Target: Transmembrane anchor protein, from Burkholderiales.

Target sequence: MTKRLIALGVLLATGMPLWAADAARDNGTLATKAEAVFGKQAGQSFDAQAVKPSAAAPRTETVTVTLAPGKGAEVQAELDAGQGMVFHWSASGDVAVDLHGERAGSKDEYTSYDIEAGQRQGAGTFVAPFAGTHGWFWKNRSQQPVTVTLTITGFHKRLVRHGGQP

Starting binder sequence: SVDEAFKETAKELKKSPNPQDREFARNLEESFKHLTSEKDKNQALGIAGIALAQSLEEEAKAKQ

Predicted complex (target, then binder):
Amino acid sequence: MTKRLIALGVLLATGMPLWAADAARDNGTLATKAEAVFGKQAGQSFDAQAVKPSAAAPRTETVTVTLAPGKGAEVQAELDAGQGMVFHWSASGDVAVDLHGERAGSKDEYTSYDIEAGQRQGAGTFVAPFAGTHGWFWKNRSQQPVTVTLTITGFHKRLVRHGGQP
Amino acid sequence: SVDEAFKETAKELKKSPNPQDREFARNLEESFKHLTSEKDKNQALGIAGIALAQSLEEEAKAKQ
């Protein structure tokens, strides 16, 4: 029994309805591929629906923004529903932060996921609850310039910065 | 543990013939060090698993 196949089968719960999956991916096809590629394995099971296909390649991006006193900037990732990323950011001074998302095609509406009045760092994961742009707004409420560095590792389609200086 | 599962998943992804997958694994390991909650760790493991699945699928296609 290979750890790679077991780990893969255990890891992925995608939230897709069990009855909806036939046309896109199925366990029979996965089983045939598994036997063809790796041979028969004892104790192996299959859950093709645990993995959502992604058009986006996995990648890492690091963005640095410098915030003048009183100014803010935003970095947003374009994600489909269910796509995820691991992030961490650090700042040279305290910033207010709003992690939020806006649906594709939405007009002046957004959903905040996390807000803090003063932070120097943040780390976590984000899995998009809907297709749209999802990201961070930082505001420097101090009298000194603050540099924020964000690293994102995940399946975002693209990363867009608004405001701030490199 | 989730930490052990993540380490094994990243280790397997580092065996990918695709250098972008190997770099992704290294960066994901670095980001994982910052995570403190089990929810975040489990979601990072899911992200690593998806990348590994894509890597294995691409490797299998290349051998056909």

All structures and outcomes here are a model's predictions, and real binding may differ.

## Round 1

Problem: What happens when E12Y+N27Y+H34Y adds three tyrosines to the starting binder?

Solution: The variant is less likely to bind, by the model, and finds no reliable pose. In binder helix 2, Asn27 originally hydrogen-bonds to target Thr60, and His34 rests against target His88 and Ala123. Tyrosine may crowd either site. The start remains the incumbent.

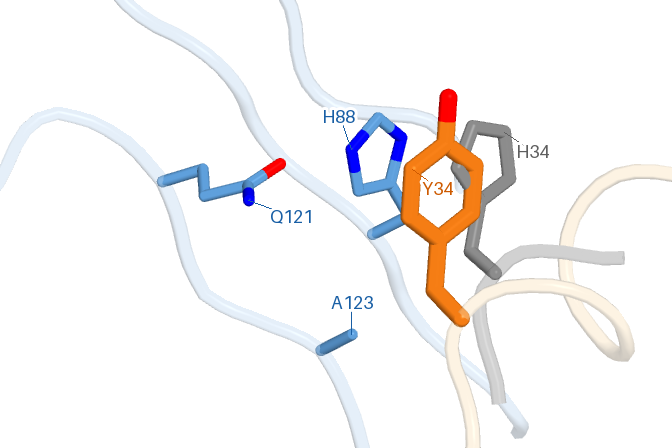
H34Y near target His88, Gln121 and Ala123, with the old side chain gray, the new orange and target residues blue. In every panel, a dashed line is a polar contact in that particular model; the text follows the consensus of the predictions, so the two can differ.

## Round 2

Problem: How does E12I+Q43N+A62K compare with the incumbent?

Solution: It is expected to reduce affinity, and its placement is uncertain. Only Gln43, in binder helix 3, starts with steady contacts, hydrogen-bonding to target Thr125 and touching Val127. Asparagine keeps the amide but may fall short.

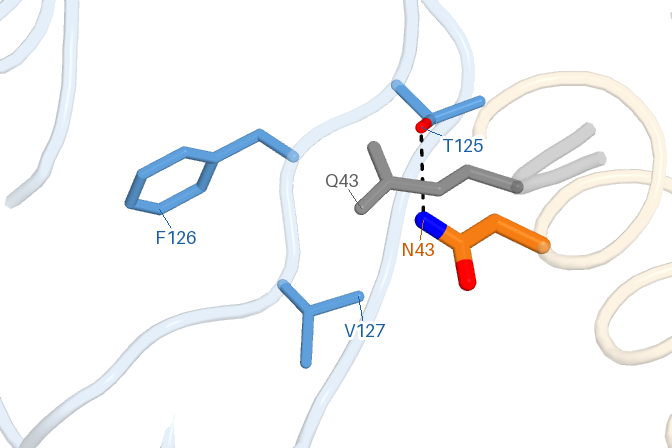
Q43N near target Thr125, Phe126 and Val127.

## Round 3

Problem: What does E12F+D40E+Q54L do?

Solution: The model makes binding less likely and cannot place the variant confidently. Asp40, in binder helix 3, hydrogen-bonds to both the backbone and side chain of target Thr125. Glutamate keeps the charge, but its extra carbon could spoil that geometry. Binder Gln54 only grazes the target beforehand.

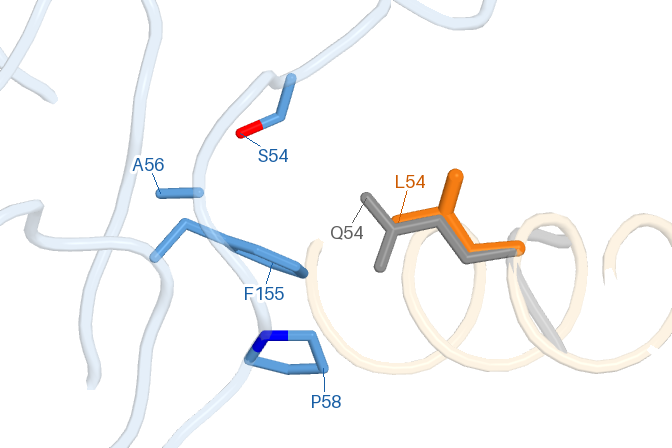
Q54L, overlaid on the incumbent's pose, near target Ser54, Ala56, Pro58 and Phe155.

## Round 4

Problem: D40H+A51G+Q54M changes binder helix 3 alone. What follows?

Solution: Affinity is expected to fall, and no dependable pose emerges. Histidine replaces the carboxylate that engages target Thr125, while glycine may loosen the helix where binder Ala51 brushes target Phe155. Either could contribute.

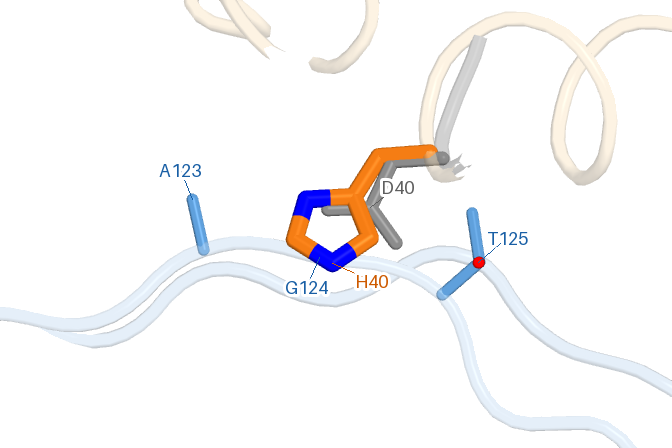
D40H, overlaid on the incumbent's pose, near target Ala123, Gly124 and Thr125.

## Round 5

Problem: How does the binder respond to E12Q+L45I+Q54K?

Solution: It is about as likely to bind, by the model, so the incumbent stays. In a shifted pose, binder Gln12 gains a hydrogen bond to the backbone of target Arg4. Binder Lys54 bonds to the backbone of target Ser54 and leans on Phe155. These added contacts bring no net predicted benefit.

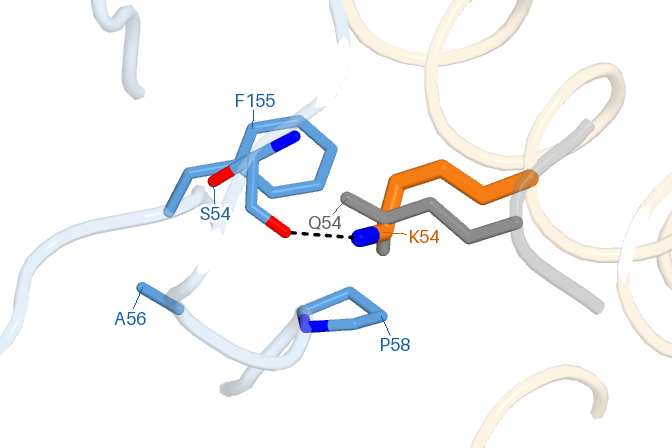
Q54K near target Ser54, Ala56, Pro58 and Phe155.

## Round 6

Problem: What is the effect of E12Q+L35Y+A53E?

Solution: These edits are expected to reduce affinity and leave the pose unresolved. Binder Leu35, in the loop after helix 2, normally lies against target Val86, Ala123 and Gly124. That surface of small residues may suit leucine better than a long, hydroxyl-tipped ring.

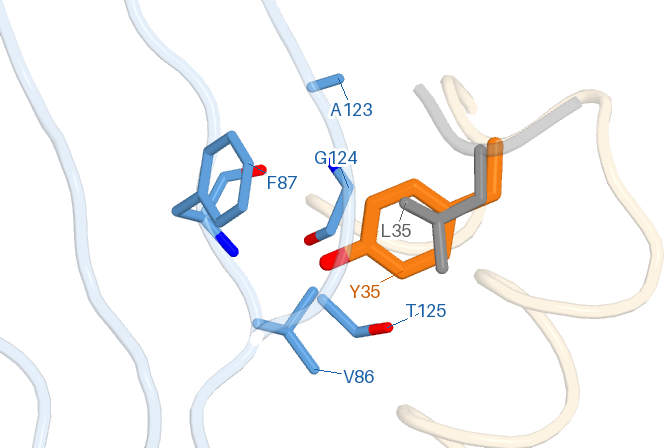
L35Y, overlaid on the incumbent's pose, near target Val86, Ala123 and Gly124.

## Round 7

Problem: Where does D40N+G49N+E59D leave the design?

Solution: It is less likely to bind, by the model, with no convincing pose. Only binder Asp40 starts with steady contacts. Asparagine matches its size but swaps an accepting oxygen for a donor group, possibly upsetting the hydrogen bonds to target Thr125.

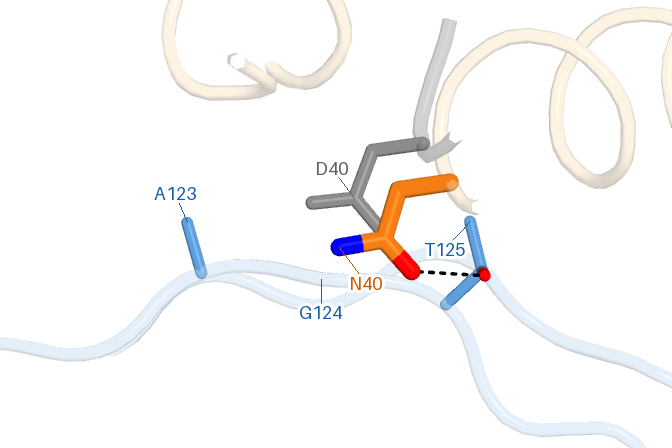
D40N near target Ala123, Gly124 and Thr125.

## Round 8

Problem: How does L28S+E57Y+E59D fare?

Solution: Expected affinity drops, and the binder's position becomes unclear. Leu28, in binder helix 2, covers Val86 and Thr153 on the target's strands. Serine probably offers too little nonpolar surface to replace it.

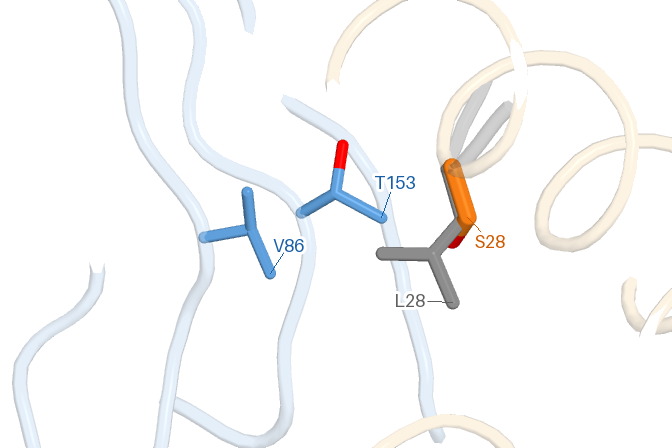
L28S, overlaid on the incumbent's pose, near target Val86 and Thr153.

## Round 9

Problem: What comes of E8L+F24R+Q54I?

Solution: Binding is less likely, by the model, and no pose is trustworthy. The incumbent's Phe24, in helix 2, nestles against target Pro58, Arg59, Thr153 and Gly154. Arginine trades that flat ring for a flexible, positive side chain beside a target arginine, plausibly a poor match.

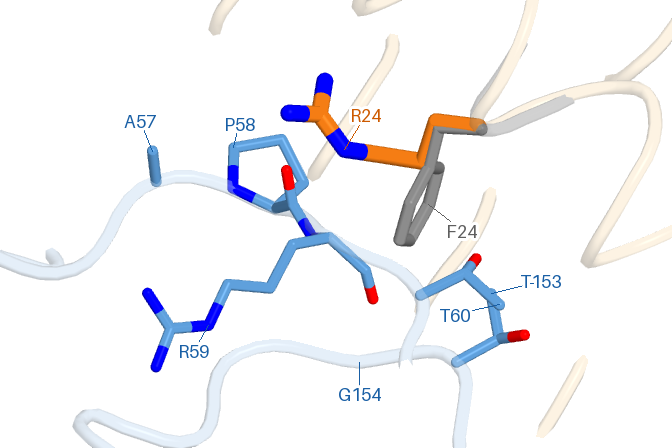
F24R, overlaid on the incumbent's pose, near target Pro58, Arg59, Thr153 and Gly154.

## Round 10

Problem: D21F+L28T+H34F changes binder helix 2 alone. What follows?

Solution: It is expected to enhance affinity greatly and becomes the incumbent. Binder Phe21 packs against target Pro58, which aspartate only skimmed. Binder Thr28 keeps contact with target Val86 and Thr153 and adds a hydrogen bond to the latter; unlike serine, it offers a methyl alongside its hydroxyl. Binder Phe34 retains histidine's contacts with target His88 and Ala123, without tyrosine's hydroxyl.

Elsewhere, binder Ala44 reaches target Val86, while binder Asn27 loses its hydrogen bond to target Thr60. No edit can be credited alone.

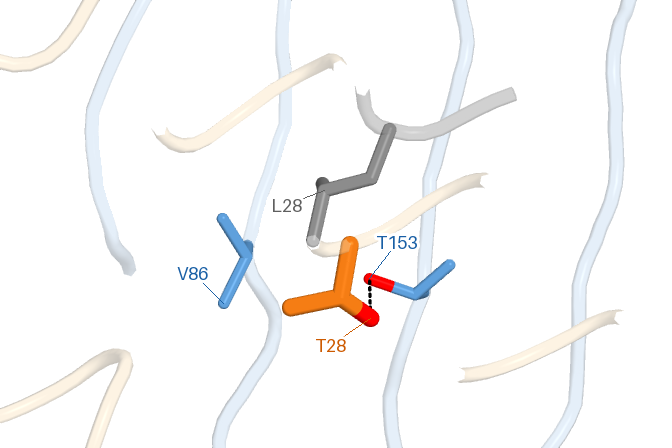
L28T near target Val86 and Thr153.

## Round 11

Problem: How does F24A+A51Q+E59N compare with the new incumbent?

Solution: By the model, it is far less likely to bind and lacks a reliable pose. Binder Phe24 and Ala51 both touch target Pro58 in the incumbent. Removing the ring probably leaves a gap, while glutamine may crowd the space alanine fills.

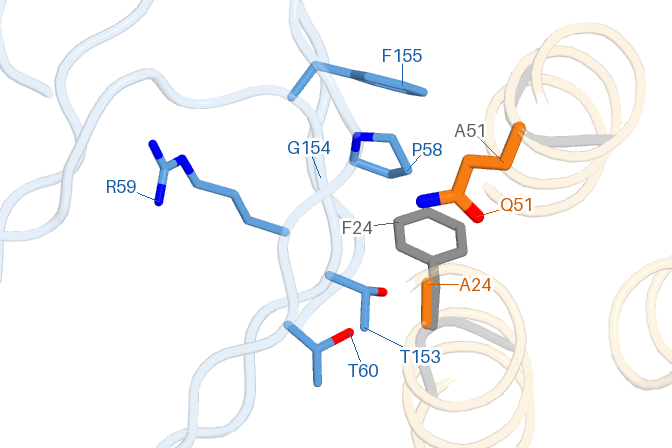
F24A+A51Q, overlaid on the incumbent's pose, near target Pro58, Thr153, Gly154 and Phe155.

## Round 12

Problem: E8Y+L35F+I50Y introduces three aromatic rings. With what result?

Solution: The edits are expected to reduce affinity sharply, and placement is uncertain. Beforehand, binder Leu35 meets target Ala123 and Gly124, and binder Ile50 meets target Val51, Pro53 and Phe155. Rings may fit these sites poorly, consistent with round 6.

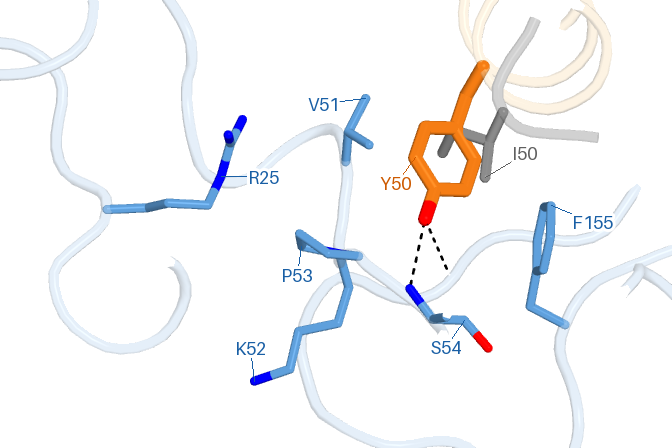
I50Y near target Val51, Pro53 and Phe155.

## Round 13

Problem: What does E4I+I47L+Q54S do?

Solution: Binding becomes much less likely, by the model, with no settled pose. In the incumbent's helix 3, Ile47 fits against target Gly84, Met85, Val86 and Phe155, and Gln54 hydrogen-bonds to the backbone of target Ser54 and Ala56. Leucine's different branching may disturb the fit, and serine may lack glutamine's reach.

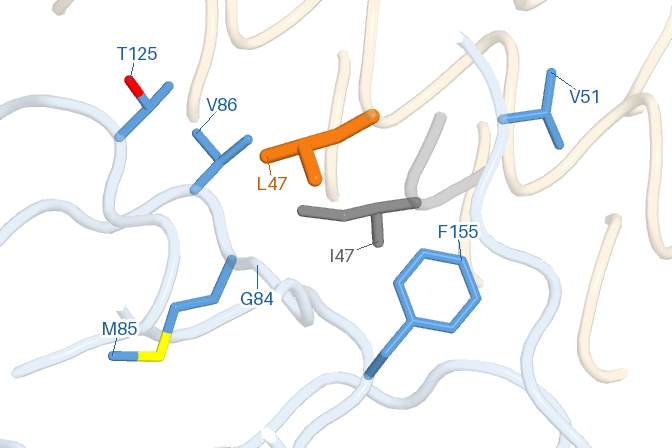
I47L near target Gly84, Met85, Val86 and Phe155.

## Round 14

Problem: How does N27T+N42Q+A60E fare?

Solution: A large enhancement of affinity is expected, and these edits carry forward into a new incumbent. The pose shifts. Binder Thr27 packs against target Thr60 and Thr153, whereas asparagine touched Thr60 and Thr151; its methyl may suit this threonine-rich surface. Binder Gln42 and Glu60, at previously unengaged positions, merely brush target Thr14 and Arg4, respectively. These modest changes do not fully explain the gain.

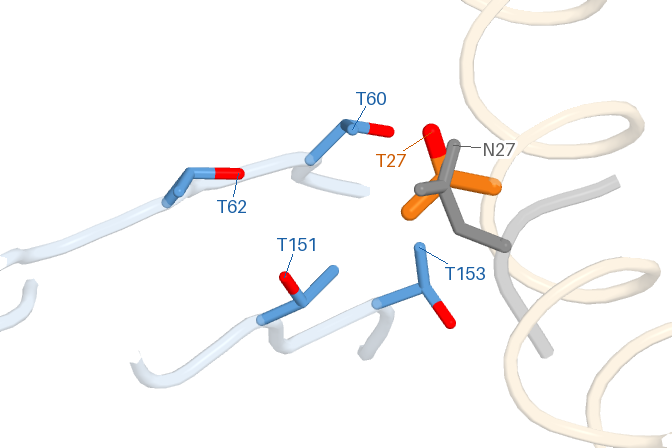
N27T near target Thr60, Thr151 and Thr153.

## Round 15

Problem: What is the effect of F21W+E23T+Q54V?

Solution: The variant is far less likely to bind, by the model. Binder Trp21 still touches target Pro58, but the pose moves. Binder Thr23 loses glutamate's contact with target Thr60, and binder Phe24 loses its backbone hydrogen bond there. Binder Val54 cannot reproduce glutamine's bond to the target Ala56 backbone. These losses plausibly add up.

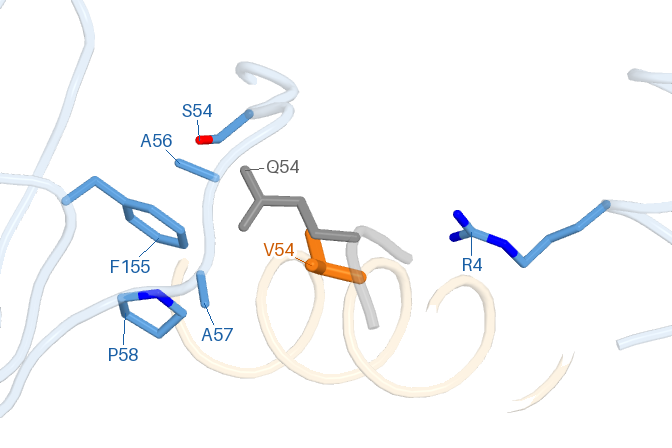
Q54V near target Ser54, Ala56, Pro58 and Phe155.

## Round 16

Problem: What comes of E12A+D40E+L45H?

Solution: It is expected to reduce affinity. In a shifted pose, binder Glu40 loses aspartate's hydrogen bonds to target Thr125. Binder Ala12 gives up contact with target Ile6, and binder His45 with target Val10 and Thr14. New contacts elsewhere, including a hydrogen bond from binder Ser31 to target His88, apparently cannot compensate.

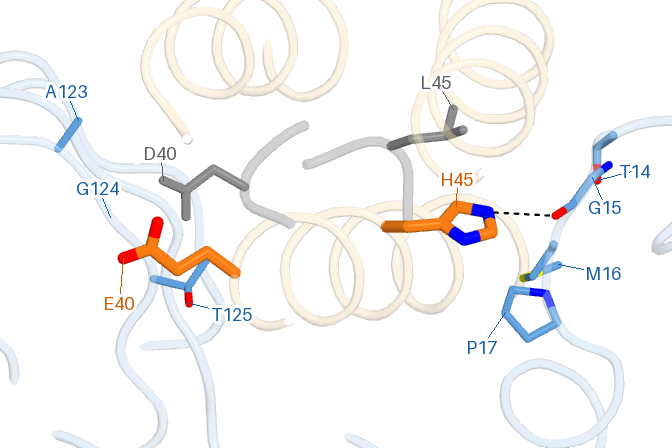
D40E+L45H near target Thr14, Gly124 and Thr125.

## Round 17

Problem: How does the binder respond to E12V+Q42I+L45E?

Solution: Expected affinity is essentially unchanged, so the incumbent stays. As the pose shifts, binder Val12 loses contact with target Ile6, and binder Ile42 only grazes the target. Binder Glu45 exchanges leucine's packing against target Val10 and Thr14 for a salt bridge with target Arg4, perhaps an even trade.

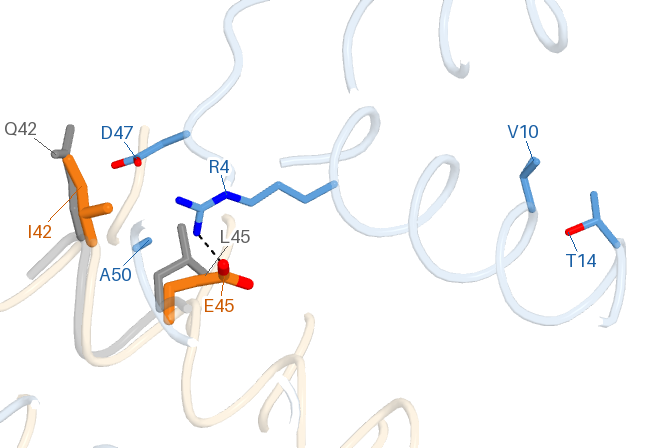
L45E+Q42I near target Arg4, Val10, Thr14 and Asp47.

## What the target wants

The best design comes from round 14 and carries D21F+N27T+L28T+H34F+N42Q+A60E. By the model, it is far more likely to bind than the start, with a confidently placed interface.

Final binder sequence: SVDEAFKETAKELKKSPNPQFREFARTTEESFKFLTSEKDKQQALGIAGIALAQSLEEEEKAKQ

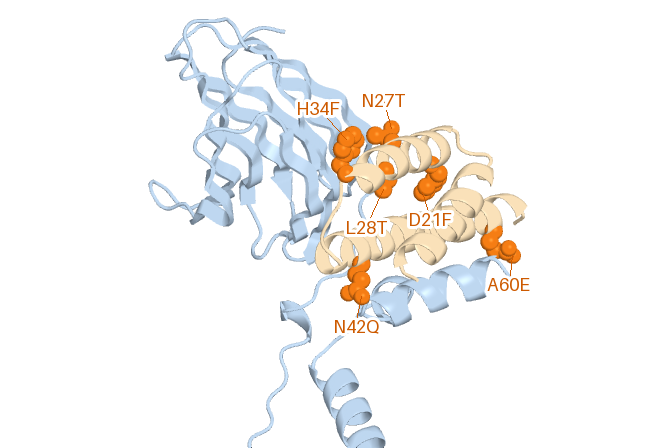
The final complex, with the target pale blue, the binder pale orange and side chains that differ from the start as orange spheres.

Every round combines edits, so preferences at single positions are inferences. In binder helix 2, the predictions favor Phe21 and Phe24 against target Pro58, Phe34 against target His88, and compact Thr27 and Thr28 around target Thr153. They also favor aliphatic side chains: binder Leu35 over target Ala123 and Gly124, and binder Ile47 and Ile50 against target Phe155.

The favored polar contacts join binder Asp40 and Gln43 to target Thr125, and a long hydrogen-bond donor, binder Gln54, to the target's loop backbone. Binder positions 12 and 45 appear more tolerant.

The predictions discourage replacing binder Phe24 or Asp40, putting rings at binder positions 35 or 50, and making even conservative swaps such as Q43N or I47L.